# Reading a Binder Interface, One Change at a Time

The target is a DinB-like domain-containing protein from Sporocytophaga, and the sequence shown may be only one domain of it. The binder is a minibinder of 70 residues. No assay stands behind these pages: the structures are modelled, and every effect on binding is a computed prediction.

Target sequence: MKNADDLIVELNKSTELLIREISLFKESNFNIKPHPDQWSAGDIAEHIVVLESFINKVLTGTCVPANRNPEEKILIVKNIFSDFDKKFNAPKPVAPSENLKSIALLSDEIKASRVVTEEIVIANDLTLICKDFVHRGFGEMTRTEWIHFCIYHTERHLYQMQKIKEKIIR

Starting binder sequence: LLAEVRNLISQGLSIETIIEKLSEMADEYEEAIEEADDDDDDDDDDEQLFDQQMILYDIKQDIDYLRKQQ

The predicted pose of the binder on its target:
């Protein structure tokens, strides 16, 4: 079982990489979509904030003891998000806002959300199953499995941002 | 609440108008999810579909919350 201190280190590394990747863009290109059916780097950053804000609600909802290895789904979550050769079909660009995304604002929102996630790690039993939402692909997940989901989901989107940067910043 | 919802509230938009905007967003996500479910047997898009389902669920919770505030 990975302890809370090790998970916080991984979460902080994930946050640092994401903020650094965002900082490699300029306001002039942060909102450029490489193609009409693809997200901009700003869209990706907003997507991460929206998704993890919801996950933080799930992490603090009703949680119960697991009747299984509380880490058993971590590897399959990692394997799914680590397949970088899989092409994302752009979801239709359905973002919570139509406004141009700000590097500074989204960087601050990411940091704030990750502080909340860190506080959850410190304050709670990571082995409990979160009951408020059942992931359609992974089923019910424990707190530690959801937090690893955030880390690996972010890693996949970092790759996506790097590819966008290659296309628009040459 | 979604950050955009809090922003719209701070701008003074009515709760009814915010609910209408959220309902339009939910419809867009619902259509995208239905198209992905119907298109093929290929599992390549499942992660994006699942992310969309989580966001749709959160939007619907925000709508329910805002309706209770009226």

The target's site is built mostly from helices, with loops along its edge. Its greasy part includes V50, L51, F54, F133, W146 and F149. Two histidines, H47 and H153, sit close by, and positive charge comes from K57, K86, R136 and R156. A loop running through F88, N89 and V94 borders the rest.

The starting binder has three helices. Helix 3 makes most of the contacts, and a very acidic loop leads into it from helix 2. This binder is the first working design. A change that improves the prediction is carried forward; otherwise the working design stays as it is.

## Step 1: D51S + Y57M

Is binding to the target diminished in the D51S + Y57M variant?

Prediction: Yes, and by a wide margin. The working design stays as it is.

Both residues sit on the binder's helix 3. D51 hydrogen-bonds to the target's H47 and H153, while Y57 lies against F54 and F133. With both changed, the model finds no placement it trusts, so the new contacts can't be read. One likely factor is that serine lacks the negative charge that aspartate offers the two histidines, but the pair is not separated here.

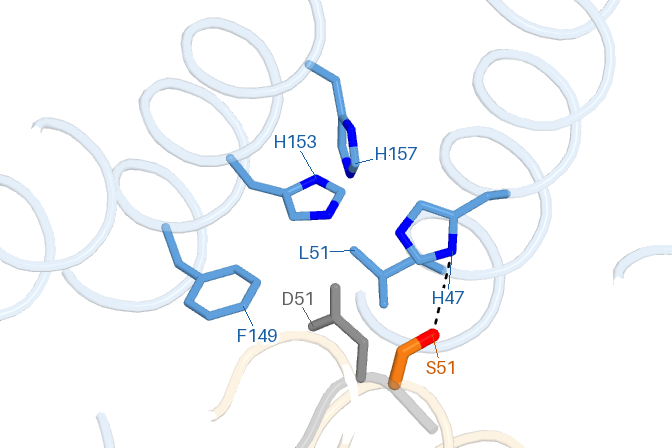
Close-up of D51S with target residues H47, L51, F149, H153 and H157; the old side chain is gray, the new one orange and the target blue. In every panel, a dashed line is a polar contact in that particular model; the text goes by what most predictions agree on, which may be fewer bonds.

## Step 2: E35L

Following E35L, how does the binder compare with the working design in its binding to the target?

Prediction: It binds far worse. The change is not kept.

E35 is on the binder's helix 2, where it makes only slight contact with the target's K92. Leucine gives up a negative charge near that lysine, which may hurt. Still, so light a contact doesn't explain so large a predicted loss, and the variant's own position on the target is uncertain.

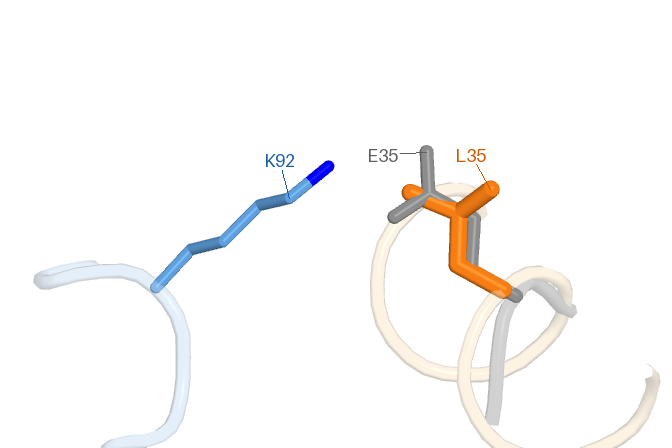
Close-up of E35L near target residue K92, with the variant laid onto the earlier design's pose.

## Step 3: M25W + D45Q

How would M25W + D45Q change the binder's engagement with the target?

Prediction: It weakens engagement severely. The working design is unchanged.

M25, on helix 2, grazes the target's P96. D45, in the acidic loop, rests against N89. After the changes the model can no longer dock the binder with confidence. Neither original contact is extensive, so the contacts leave the size of the drop unexplained, and nothing shows which change matters more.

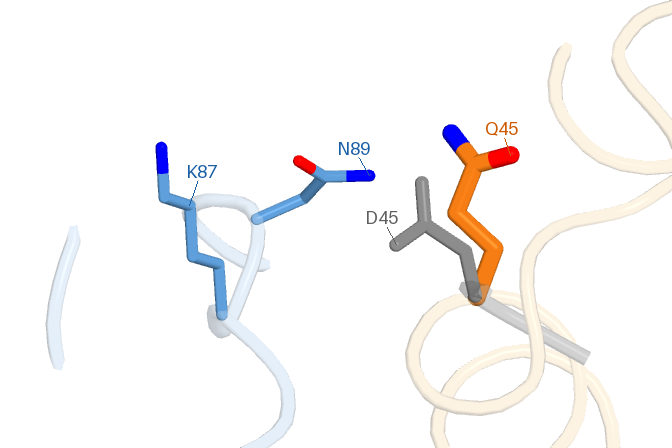
Close-up of D45Q with target residues K87 and N89.

## Step 4: E4A + E47K + Q48L

Is binding to the target diminished in the E4A + E47K + Q48L variant?

Prediction: Yes, heavily diminished. None of the three changes is carried forward.

E4, on helix 1, makes a slight contact with the target's N99. At the start of helix 3, E47 lies against I80 and F81 and forms salt bridges with K86 and R156. Its neighbor Q48 sits on F88 and hydrogen-bonds to the backbone of N89. None of this can be traced in the variant. E47K probably contributes, since it sets a positive charge beside two others, though the three changes arrive together.

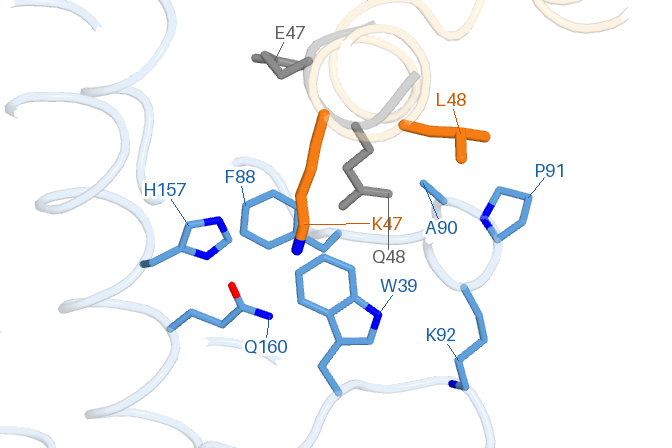
Close-up of E47K and Q48L with target residues including W39, F88, A90, P91 and K92.

## Step 5: Q48R

Following Q48R, how does the binder compare with the working design in its binding to the target?

Prediction: It binds far worse, and this time a single change is responsible. Q48 stays.

The glutamine's side chain hydrogen-bonds to the backbone of the target's N89 and also touches F88. Arginine is longer and positively charged, and may be too large or too charged for this spot. The model offers no reliable view of where it goes.

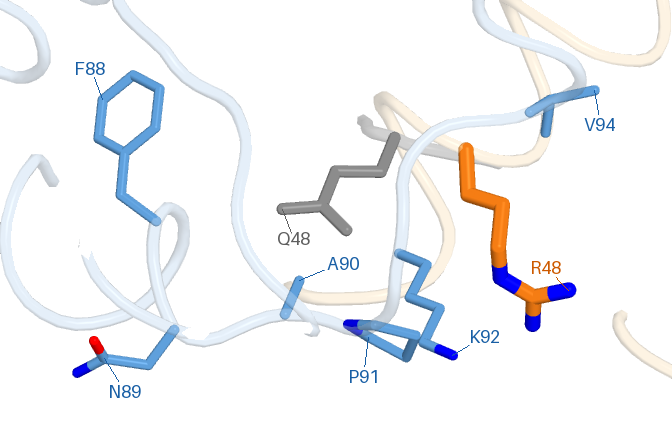
Close-up of Q48R with target residues F88, N89, A90, P91, K92 and V94.

## Step 6: E4N + D43V + F50I

How would E4N + D43V + F50I change the binder's engagement with the target?

Prediction: It weakens engagement greatly. The working design stands.

F50, on helix 3, covers the target's H135, R136 and G137. E4 makes a minor contact with N99, and D43, in the loop, a minor one with K86. All three lose a dependable position in the variant. D43V removes a negative charge near a lysine, which may be part of the cause, but the changes can't be told apart.

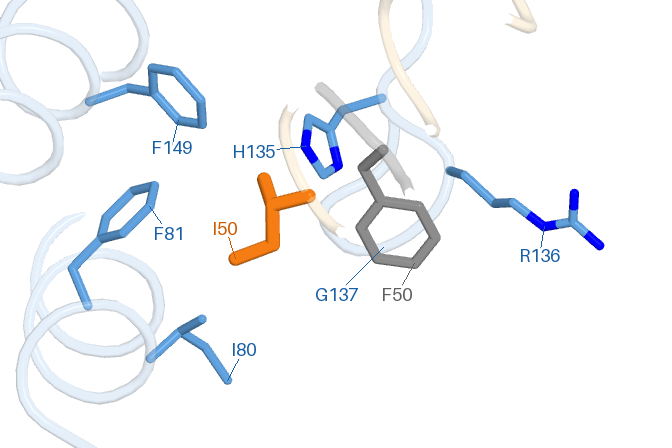
Close-up of F50I with target residues I80, F81, H135, R136, G137 and F149.

## Step 7: D51Y + Q52E

Is binding to the target diminished in the D51Y + Q52E variant?

Prediction: Yes, by a large amount. Neither change is kept.

D51 is the helix 3 residue that hydrogen-bonds to the target's H47 and H153. Q52, next to it, lightly meets P91 and K92. Tyrosine is much bulkier than aspartate and carries no negative charge, so it is a plausible source of trouble. The model gives no trustworthy contacts for either new residue.

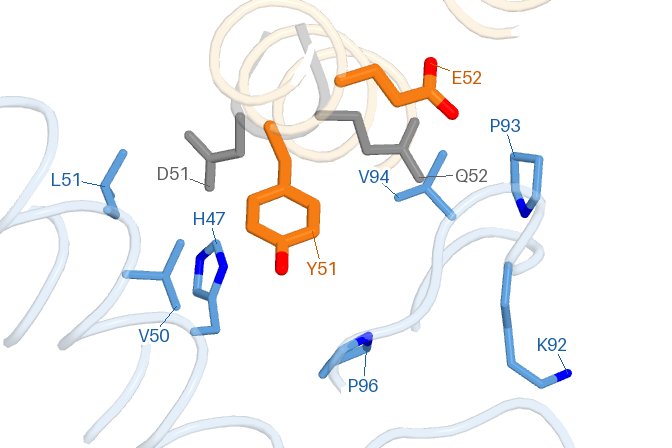
Close-up of D51Y and Q52E with target residues including H47, V50, L51, K92 and V94.

## Step 8: E35P + D51E + I55M

Following E35P + D51E + I55M, how does the binder compare with the working design in its binding to the target?

Prediction: It binds far worse. The working design remains in place.

E35 lightly contacts the target's K92, D51 bonds to H47 and H153, and I55, further along helix 3, sits on V50. Glutamate keeps the negative charge of D51 but is longer, which may not suit the space between the histidines. The other two changes could matter as much, and the variant's pose is too uncertain to settle it.

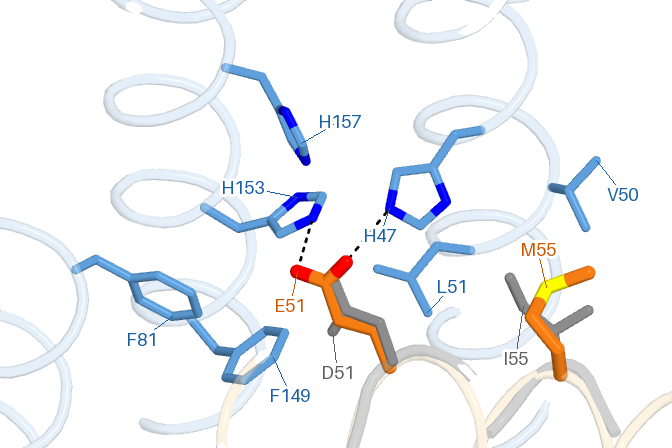
Close-up of D51E and I55M with target residues including H47, V50, L51, H153 and H157.

## Step 9: D44Q

How would D44Q change the binder's engagement with the target?

Prediction: It weakens engagement sharply, with no other change to share the blame. D44 stays.

D44 lies in the acidic loop, against the target's K86. Glutamine is similar in shape to glutamate but neutral, so the swap costs a negative charge next to a lysine. That is a reasonable inference, though one contact is little to account for the whole drop. The model no longer places the binder with confidence.

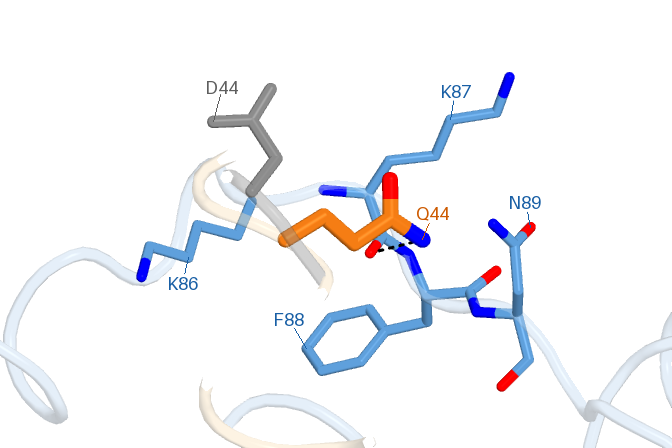
Close-up of D44Q with target residues K86, K87, F88 and N89.

## Step 10: E47D + F50M

Is binding to the target diminished in the E47D + F50M variant?

Prediction: No, it is undiminished; the two designs come out about level. With no gain, the working design stays as it is.

Here the contacts can be read. D47 keeps F81 and the salt bridge with the target's R156 but loses I80 and the link to K86, as might be expected of a shorter acid. M50 still covers H135, R136 and G137. Nearby, the binder's M54 gains I55 and loses F149.

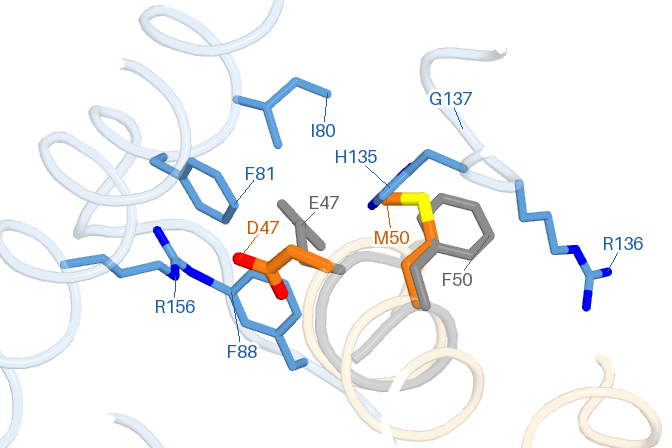
Close-up of E47D and F50M with target residues including I80, F81, H135, R136 and R156.

## Step 11: N7R

Following N7R, how does the binder compare with the working design in its binding to the target?

Prediction: It binds better. N7R joins the working design.

N7, on helix 1, has no lasting contact with the target. R7 just reaches N99, perhaps because arginine is longer. Elsewhere, D44 loses its contact with K86. So small a gain, set against a loss, doesn't fully explain the improvement.

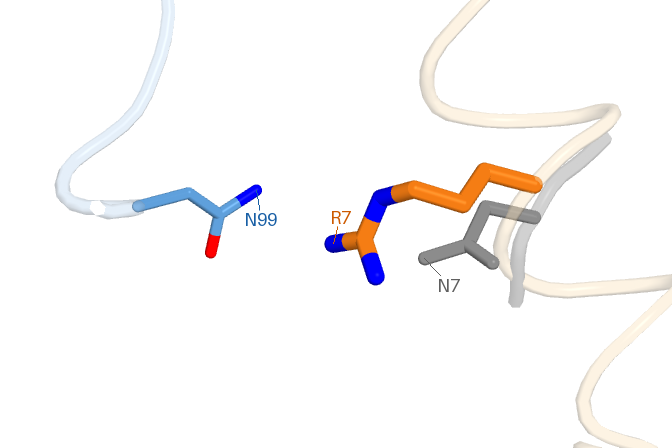
Close-up of N7R with target residue N99.

## Step 12: L1E + R7Q + M54F

How would L1E + R7Q + M54F change the binder's engagement with the target?

Prediction: It weakens engagement drastically. The working design keeps L1, R7 and M54.

L1, at the binder's start, slightly contacts the target's K57, and R7 slightly contacts N99. M54, on helix 3, is far more buried, touching L51, F54, F133, H135, W146 and F149. Phenylalanine is also greasy but more rigid than methionine, so it may fit this crowded pocket poorly. The combination doesn't prove that, and the variant has no dependable pose.

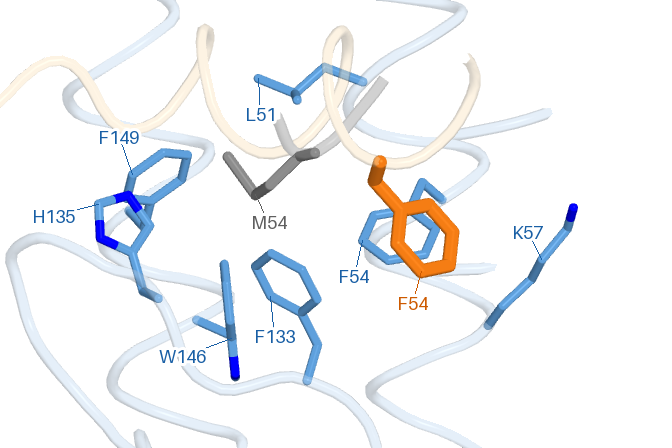
Close-up of M54F with target residues including L51, F54, F133, W146 and F149, with the variant laid onto the earlier design's pose.

## Step 13: D42E + E47P

Is binding to the target diminished in the D42E + E47P variant?

Prediction: No; it is enhanced. Both changes enter the working design.

Residue 42, in the loop, has no steady contact with the target before or after. At the start of helix 3, E47 rests on I80 and F81, and P47 holds both and adds F88. Proline's nonpolar ring suits these greasy neighbors, a likely but unisolated reason. A32 also gains K92, D46 gains F88, and D44 gains a backbone-to-backbone hydrogen bond with N89, while D62 loses its salt bridge with K57.

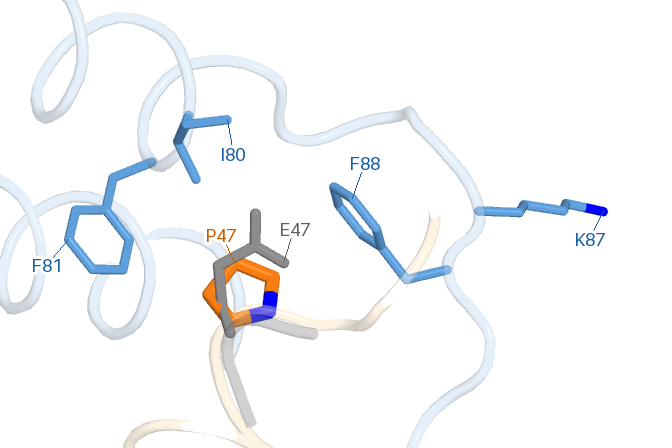
Close-up of E47P with target residues I80, F81, K87 and F88.

## Step 14: Y57H

Following Y57H, how does the binder compare with the working design in its binding to the target?

Prediction: It binds comparably. The change is not adopted, so Y57 stays.

On helix 3, both tyrosine and histidine lie against the target's F54 and F133. Both are aromatic, which may be why the swap is tolerated. Around them, D62 regains its salt bridge with K57, but A32 loses K92, and Q52 loses both P91 and a hydrogen bond to the backbone of V94.

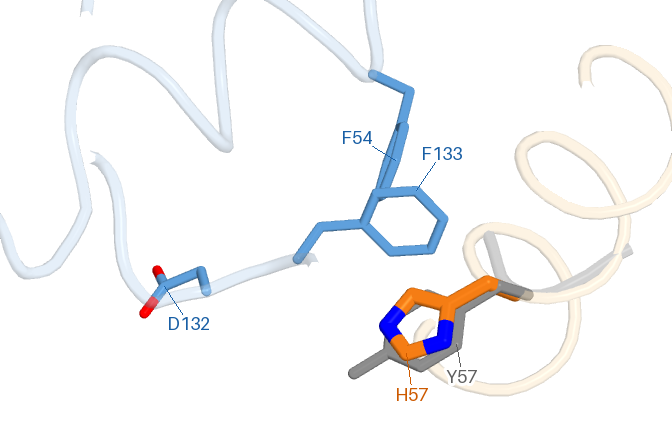
Close-up of Y57H with target residues F54, D132 and F133.

## Step 15: L2W + F50S + D58W

How would L2W + F50S + D58W change the binder's engagement with the target?

Prediction: It weakens engagement by a wide margin. The working design is untouched.

L2, near the binder's start, lightly meets the target's V50. F50 covers H135, R136 and G137, and D58 touches F54 while forming a salt bridge with K57. Tryptophan can't replace that salt bridge because it has no charge, a probable part of the loss. The three effects stay entangled, and the model can't settle the variant on the target.

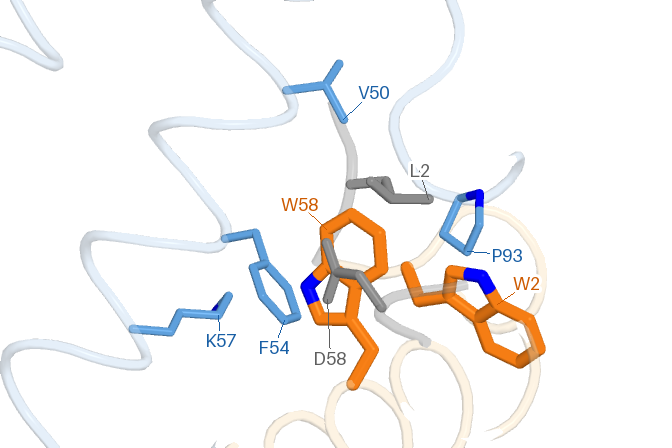
Close-up of D58W and L2W with target residues V50, F54, K57 and P93.

## Step 16: L2H + A3P + Q52D

Is binding to the target diminished in the L2H + A3P + Q52D variant?

Prediction: No; it is enhanced. All three changes are carried forward.

At the binder's start, H2 and P3 both settle against the target's V50, where L2 touches it only lightly and A3 not at all. On helix 3, Q52 gives up P91 and its hydrogen bond to the backbone of V94, and D52 finds no steady partner. D45 gains I80, P47 gains R156 and I55 gains L51. Y29 loses its hydrogen bond to V94's backbone, A32 loses K92 and A36 loses P91. The new nonpolar contact at V50 may help, but no single change earns the credit.

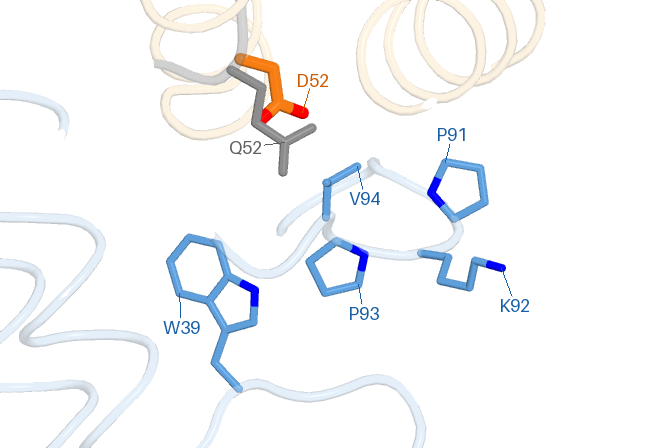
Close-up of Q52D with target residues W39, P91, K92, P93 and V94.

## The overall best design

The design from step 16 is the overall best, and it is predicted to bind far better than the start. It carries L2H, A3P, N7R, D42E, E47P and Q52D.

Final binder sequence: LHPEVRRLISQGLSIETIIEKLSEMADEYEEAIEEADDDDDEDDDDPQLFDDQMILYDIKQDIDYLRKQQ

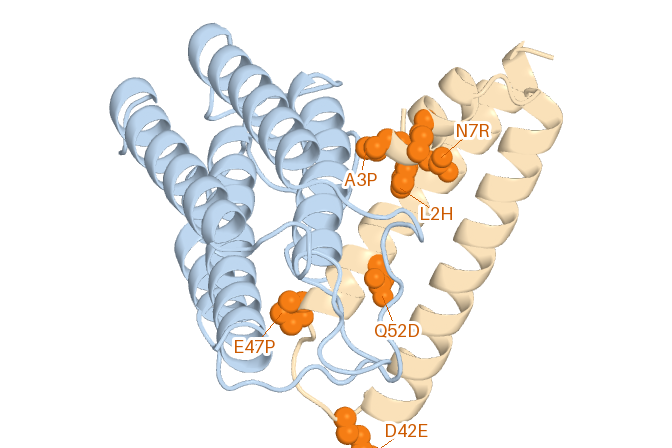
The whole final complex, with the target in pale blue, the binder in pale orange and the side chains that differ from the start as orange spheres.

## What this target wants from a binder

The predictions favor a helix 3 that does most of the work. At its center, position 51 favors aspartate, facing the target's H47 and H153. Serine, tyrosine and glutamate all coincide with large losses there, though always alongside other changes. Position 54 favors flexible, greasy methionine among L51, F54, F133 and W146; phenylalanine fails only in company, so that lesson is tentative.

Position 57 favors an aromatic residue against F54 and F133, with tyrosine and histidine about equal. Position 50 seems to accept phenylalanine or methionine, while isoleucine and serine appear only in combinations that fail. An acid at position 58 pairs with K57.

Where helix 3 begins, proline at 47 suits I80 and F81, and a shorter acid is tolerated, but lysine is a risk beside K86 and R156. Position 48 favors glutamine, and arginine there is clearly disfavored.

On helix 1, arginine at 7 is favored and hydrogen-bonds to N99 in the final model. Histidine at 2 and proline at 3 add contact with V50, but they are untested apart.

Above all, the predictions advise against neutralizing the acids at positions 35 and 44, since each loss follows from one change alone. Their contacts are too modest to say why with confidence.